The target is a dinitrogenase iron-molybdenum cofactor biosynthesis protein from Methanoplanus.

Target sequence: MKVAVTSKGEDKDSVFEGRFGRTPYFLIFDTESDECKAVKNPYSEEASGVGPRAAQLLVDNSINKVITGNVGGNAASALQMAGIEVVLDRDGGSAGEVYNRNKA

Starting nanobody, numbered sequentially along the chain: QVQLQESGGGLVQPGGSLRLSCTASESTVSLLVVGWYRQISGKERELVARIRAGDGSTDYSDSVKGRFTITRDNTKNTVYLQMNSLKRGDTAVYYCNAHFIFRGVKYAIWGQGTQVTVSS

This is the structural model for those sequences.
């Protein structure tokens, strides 16, 4: 299955991003291979609507679970409608570290 | 925002006992699975014990079977880990992890961790 991690950069060694809607990148991990690829979030700098648009980006990429630090109410509603599980990680670190401790 | 509060860690001699507790900050969460994990310095977090809210089934790592017991107080959204016959190898930060539904969204969250130190 595919798991997204909010990330400040394109690599799994990049710093984890705690914000969902304003994350610069989603790192998409395949749980069978543990390989990842970066998807740029084109909406991260928008004035409004960032949460629901980020959620739609995850739907378009067939994401089952998102690992992030915080999710606002509008984003949570969109993720609920999409059936996407939300993992909240407060410890952070690299995106790869966050993925590894939450992939199960 | 739902948070998990862990308590019960501390310093104990080998052969001693501790009881950890993990409580969700929101009473209206619908708990699905609660687990205790530990992180030994320099290693990744590993499962210690897990309890499912639906049927009460439990899983334990081989290293703690027979010594640790996970239980749930259904009335208080609290999960306990009773740790008996502690060994120096049990020294770690212990984290509570909860999977739950809150306002229709499925979440998984971690507590901040509580230190358990077993030493002479």
């Amino acid at each position: 299955m595919k798991v997204a991690v909010t990330s400040k950069g394109e690599d799994k060694d990049s710093v984890f991003e705690g914000r969902f809607g304003r994350t610069p990148y989603f790192l998409i991990f395949d749980t069978e291979s543990d390989e990842c690829k970066a998807v740029k979030n084109p909406y991260s700098e928008e004035a409004s609507g960032v949460g629901p648009r980020a959620a739609q980006l995850l739907v378009d990429n067939s994401i089952n679970k998102v690992i992030t630090g915080n999710v606002g109410g509008n984003a949570a509603s969109a993720l609920q409608m999409a059936g996407i599980e939300v993992v909240l990680d407060r410890d952070g670190g690299s995106a790869g570290e966050v993925y590894n401790r939450n992939k199960a | 925002q739902v948070q998990l509060q862990e308590s019960g860690g501390g310093l104990v001699q080998p052969g001693g006992s501790l009881r950890l507790s993990c409580t969700a900050s929101e009473s209206t969460v619908s708990l699905l699975v609660v687990g205790w994990y530990r992180q030994i310095s320099g290693k990744e977090r590993e499962l210690v014990a897990r309890i499912r809210a639906g049927d009460g089934s439990t899983d334990y790592s081989d290293s703690v079977k027979g010594r640790f017991t996970i239980t749930r107080d259904n009335t208080k959204n609290t999960v306990y880990l009773q740790m008996n016959s502690l060994k120096r190898g049990d020294t770690a930060v212990y984290y509570c992890n909860a999977h739950f539904i809150f306002r229709g969204v499925k979440y998984a969250i971690w507590g901040q961790g509580t230190q358990v130190t077993v030493s002479s």

Nothing here has been measured: the structures and the effects on binding are all computed predictions.

The first trial makes Y107W and A108G in the binder's CDR3 loop. Tyr107 rests on the target's Val86 and Leu88, while Ala108 forms backbone hydrogen bonds with both and touches Val87 between them. The pair is predicted to strengthen binding and becomes part of the parent sequence, the best design so far. Trp107 also reaches target Ala76, Gly108 keeps the backbone bonds but loses Val87, and binder His99 gains a hydrogen bond to target Glu85. The larger ring or the new bond may be responsible.

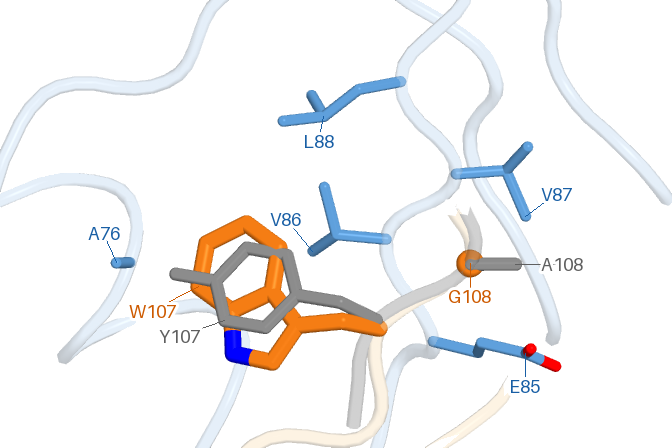
Y107W and A108G beside target Ala76 and Glu85 to Leu88, with old side chains gray, new ones orange and target residues blue. In every panel, a dashed line is a polar contact in that particular model; the text follows the consensus of the predictions, so the two can differ.

Trial 2 pairs H99A with G108F, changing the histidine bonded to target Glu85 and the new glycine. Predicted binding weakens sharply, so neither edit is kept. Phe108 holds the backbone bonds and lies against target Lys65, Glu85 and Val87, and Trp107 adds target Val71, but Ala99 has no lasting contact. Covering a charged glutamate while removing its polar partner is a plausible cost.

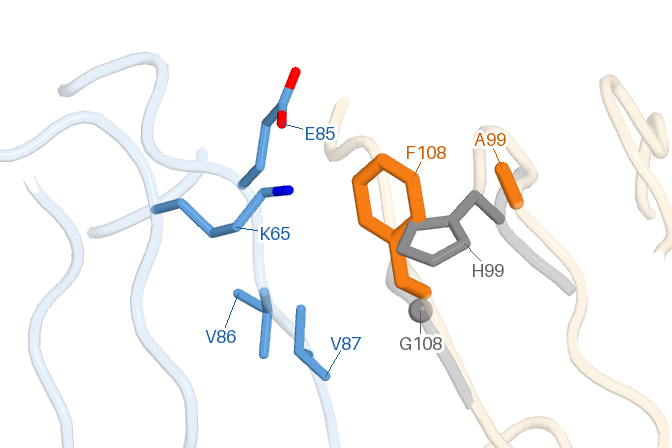
G108F and H99A with target Lys65, Glu85, Val86 and Val87.

Next come R103Y, K106R and I109L. Arg103 grazes target Gln80, Lys106 lies against target Glu85 and bonds to the Val86 backbone, and Ile109 sits on target Leu88. Together the edits are predicted to weaken binding greatly. Each new residue keeps the same partners, so the contacts do not explain the loss.

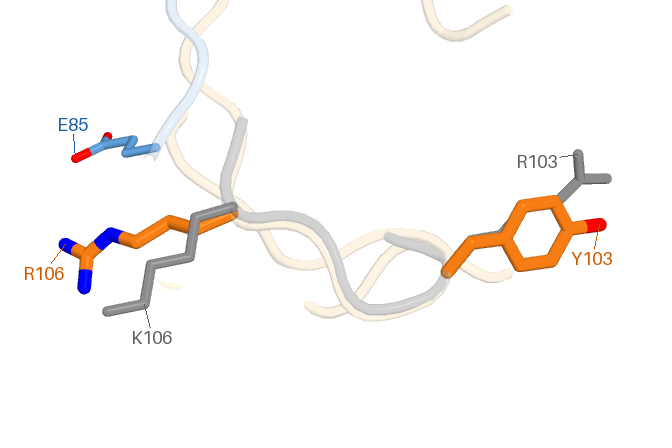
K106R and R103Y, shown with target Glu85.

Trial 4 combines R103Y, G104W and G108A. Arg103 and Gly104 only brush target Gln80, while Gly108 pairs with the target's strand. A large weakening of binding is predicted, and the binder can no longer be placed reliably. Glycine allows backbone turns that tryptophan disfavors, so the loop's shape may suffer.

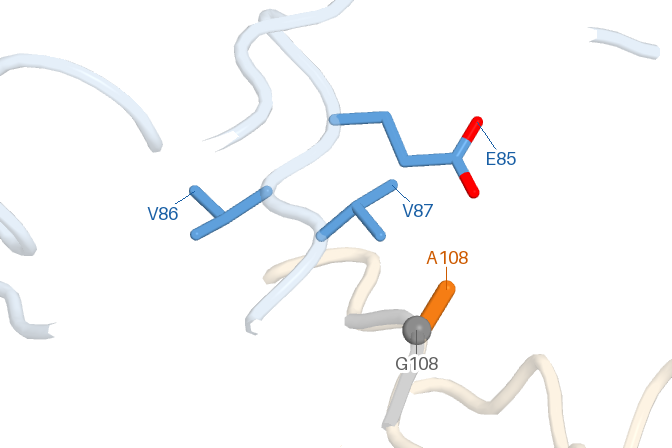
G108A beside target Glu85, Val86 and Val87.

K106F and I109L then replace the side chains resting on target Glu85 and Leu88. This too is predicted to weaken binding severely, and no dependable pose emerges. Removing a positive charge beside a glutamate could hurt, though the leucine may contribute.

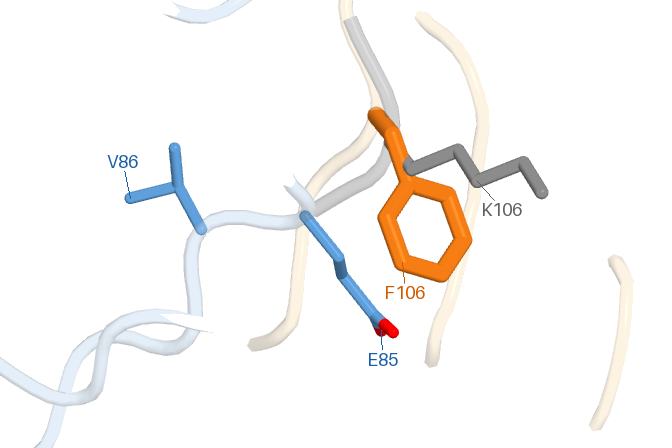
K106F near target Glu85 and Val86, with the variant laid onto the parent's pose.

In trial 6, R103A and G108P alter the light touch on target Gln80 and the residue bonded to target Val86 and Leu88. Binding is predicted to be far weaker, with the binder's position uncertain. Proline lacks the backbone NH used in strand pairing, which makes it the likelier cause.

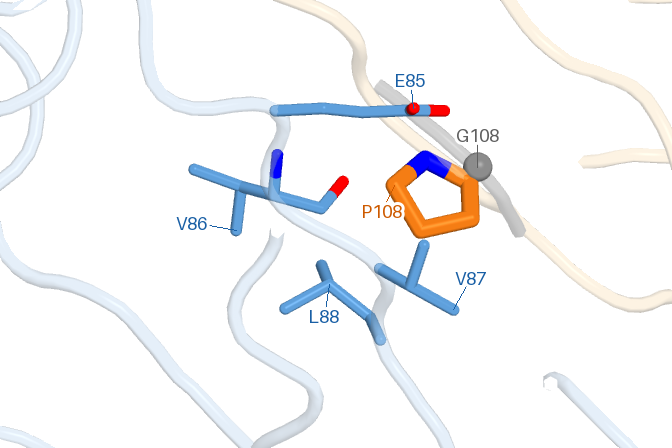
G108P along target Glu85 to Leu88, with the variant laid onto the parent's pose.

Trial 7, K106P with G108S, changes both residues that bond to the target strand's backbone. The pair is predicted to weaken binding. The nanobody adopts a different pose in which neither position has a steady contact, perhaps because proline again disrupts the pairing.

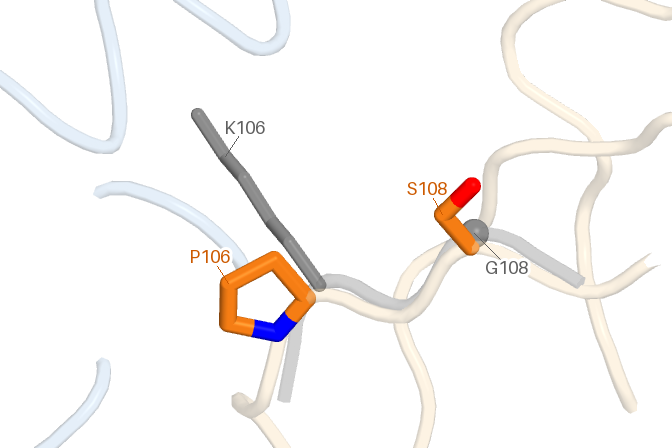
G108S and K106P, with the parent laid onto the new pose and no target residue near enough to draw.

G104A, V105T and W107I follow. Gly104 skims target Gln80, Val105 presses against it, and Trp107 covers target Ala76, Val86 and Leu88. Predicted binding weakens greatly, leaving no trustworthy pose. Isoleucine may cover this nonpolar patch less well than a ring, and threonine adds polarity nearby.

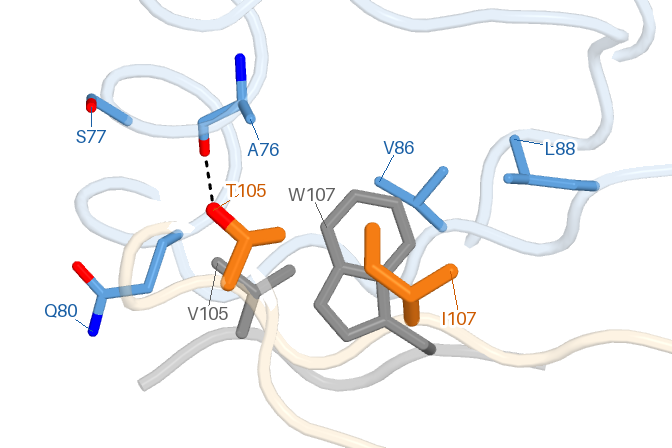
W107I and V105T with target Ala76, Ser77, Gln80, Val86 and Leu88.

Trial 9 makes R50Y and G104Q. Arg50, in CDR2, has only a glancing contact with the target's Ala104, as the binder's Gly104 does with target Gln80. The edits are predicted to weaken binding substantially, and the complex is poorly defined. Such faint contacts explain little, so these residues may instead support the binder's own shape.

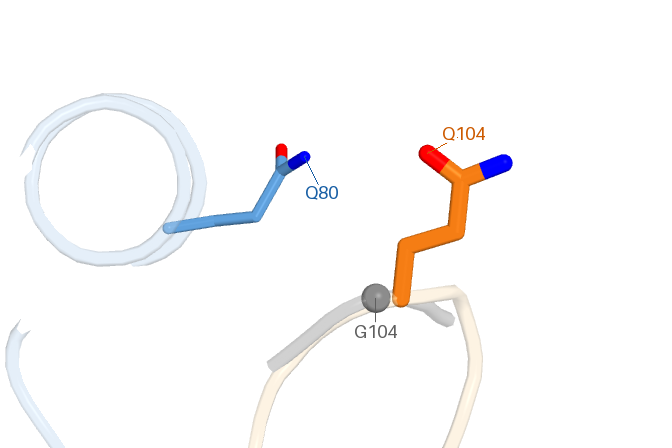
G104Q beside target Gln80.

Trial 10 brings G104N, W107M and I109V, at the glycine near target Gln80 and the two side chains sharing target Leu88. The prediction is much weaker binding, without a reliable placement. A flexible methionine and a shorter valine may leave the nonpolar surface poorly covered.

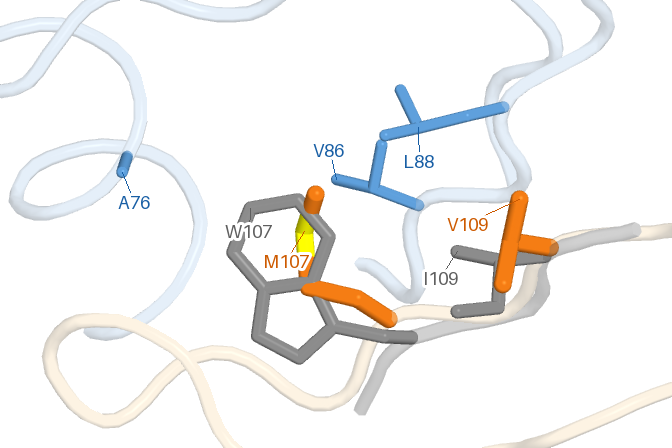
W107M and I109V with target Ala76, Val86 and Leu88.

G104D, K106R and G108S change that same glycine and both residues paired with the target's strand. They are predicted to weaken binding markedly, and the pose is unresolved. Arginine preserves the charge at 106, but each edit remains a possible cause.

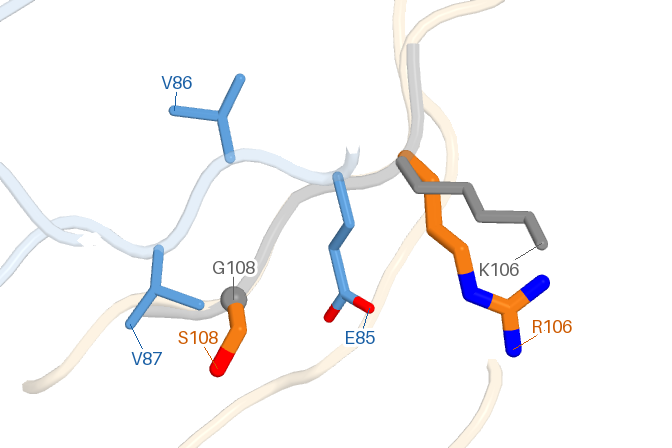
G108S and K106R along target Glu85, Val86 and Val87.

In trial 12, R50V and V105S replace the arginine grazing target Ala104 and the valine against target Gln80. Modelled binding weakens steeply, with no clear docking position. Serine offers less nonpolar surface than valine, which may matter, although its effect cannot be separated from that of R50V.

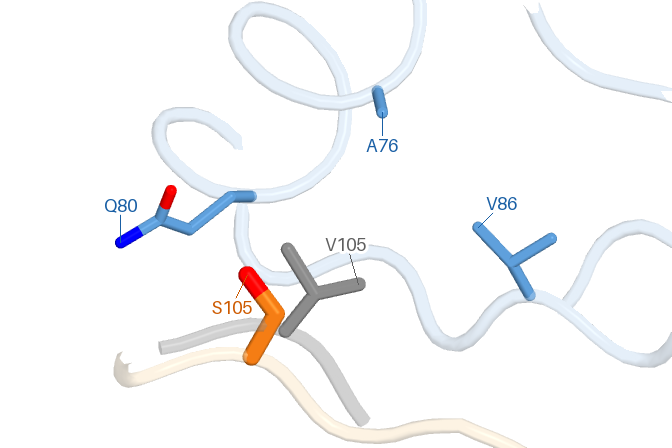
V105S with target Ala76, Gln80 and Val86.

Trial 13 makes H99R, W107Y and G108T. His99 hydrogen-bonds to target Glu85, Trp107 covers the nonpolar patch, and Gly108 supplies only backbone bonds. The set is predicted to strengthen binding, and all three edits enter the parent sequence. Arg99 forms a salt bridge with Glu85, and Thr108 keeps the backbone bonds while touching target Val87. Tyr107 gives up target Ala76, and binder Val105 gains target Val86. Charge pairing and threonine's preference for strands are both plausible reasons.

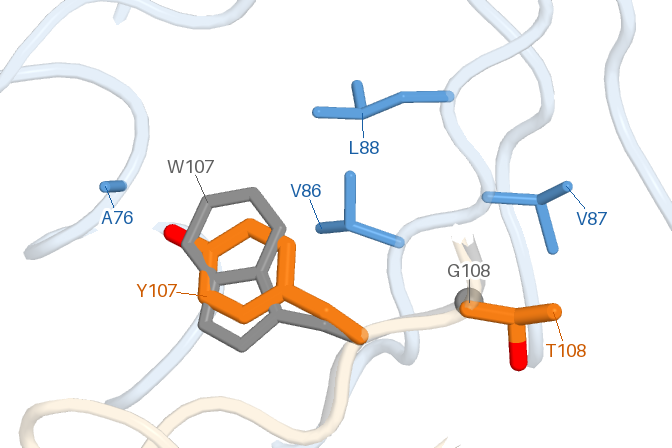
W107Y and G108T with target Ala76, Val86, Val87 and Leu88.

From this parent sequence, Y107W and T108N replace the tyrosine on target Val86 and Leu88 and the threonine on target Val87. Binding is predicted to weaken greatly. Trp107 regains target Ala76 and Asn108 keeps threonine's partners, so the contacts offer no explanation. Since tryptophan was part of an earlier gain, suspicion falls on asparagine, whose polar amide may sit poorly against Val87.

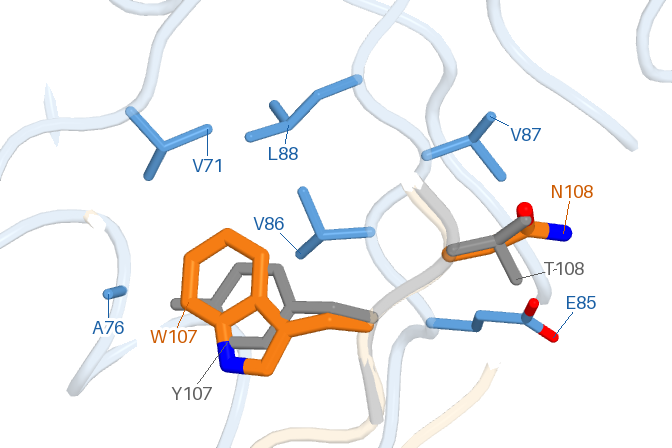
T108N and Y107W with target Val71, Ala76 and Glu85 to Leu88.

Trial 15 combines R99A, V105I and T108F. Arg99 pairs with target Glu85, Val105 touches target Gln80 and Val86, and Thr108 meets target Val87. Much weaker binding is predicted, and no convincing pose remains. As in trial 2, Glu85 loses its partner while a bulky ring is introduced nearby, so the cause may be shared.

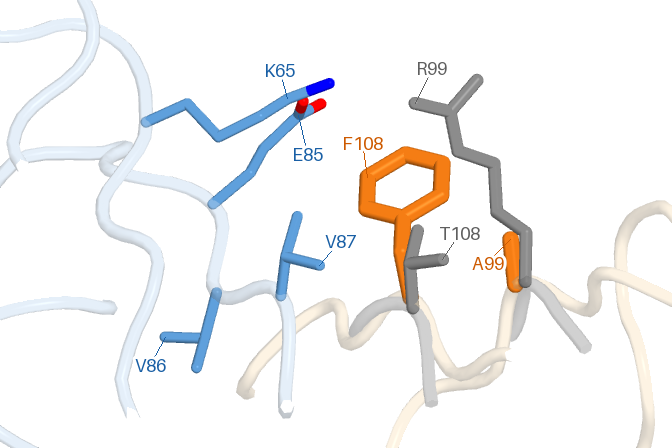
T108F and R99A with target Lys65, Glu85, Val86 and Val87.

V105P, Y107F and I109L alter the side chains spanning target Gln80, Val86 and Leu88. They are predicted to weaken binding by a wide margin, leaving the placement uncertain. Proline may distort the loop, though I109L also appeared in two earlier large losses.

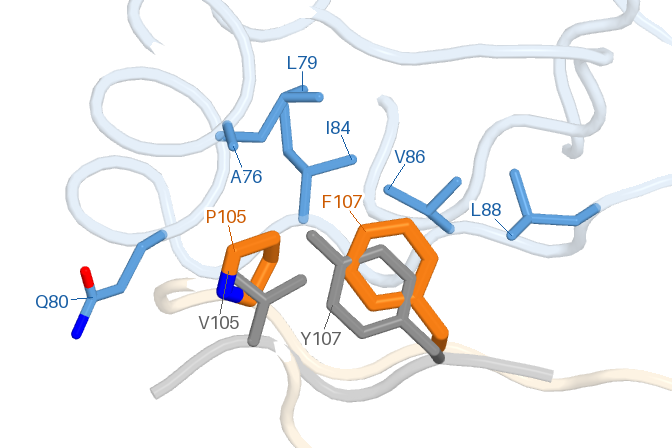
V105P and Y107F with target Ala76, Leu79, Gln80, Ile84, Val86 and Leu88.

Trial 17 makes R103K and G104S, at the two residues that brush target Gln80. Predicted binding weakens, and the parent sequence stays. Ser104 now rests on Gln80 and binder Gln1 settles against target Asn70, so the loss may reflect loop geometry, which these contacts do not show.

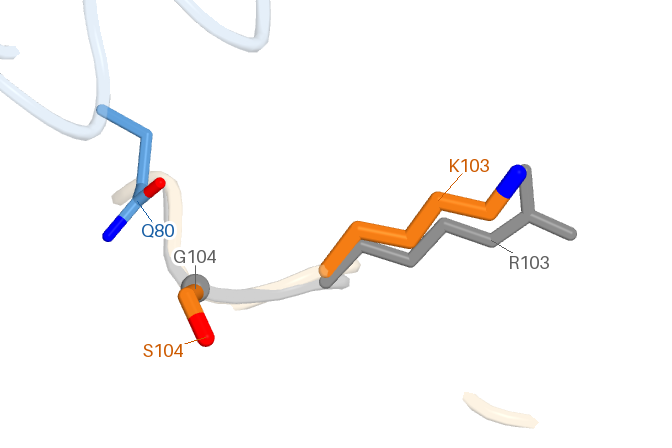
G104S and R103K beside target Gln80.

The best design overall comes from trial 13 and differs from the start by just H99R and A108T. It is predicted to bind far more strongly than the starting nanobody, with moderate confidence in the modelled interface.

Final sequence: QVQLQESGGGLVQPGGSLRLSCTASESTVSLLVVGWYRQISGKERELVARIRAGDGSTDYSDSVKGRFTITRDNTKNTVYLQMNSLKRGDTAVYYCNARFIFRGVKYTIWGQGTQVTVSS

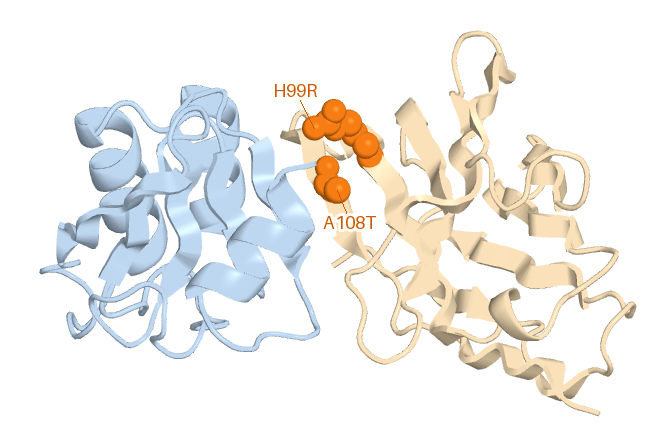
The final complex, with the target pale blue, the binder pale orange and the side chains changed by H99R and A108T as orange spheres.

The predictions favor a CDR3 that runs along the target's strand, with binder positions 106 and 108 making backbone bonds to target Val86 and Leu88. Around that pairing they favor arginine at 99 for target Glu85, lysine at 106, and a compact, branched threonine at 108 against target Val87. Binder Val105, a tyrosine or possibly tryptophan at 107, and Ile109 cover the nonpolar surface. The unedited framework residues Gln1, Arg45 and Trp110 add polar links to target Asn70, Asp91 and Asn102, respectively.

Because edits always came in groups, the cautions are tentative. The predictions disfavor proline at binder positions 105, 106 or 108, alanine at 99 with phenylalanine at 108, asparagine at 108, polar residues at 105 and nonaromatic ones at 107. They also favor leaving binder Arg50, Arg103 and Gly104 alone, however lightly these touch the target.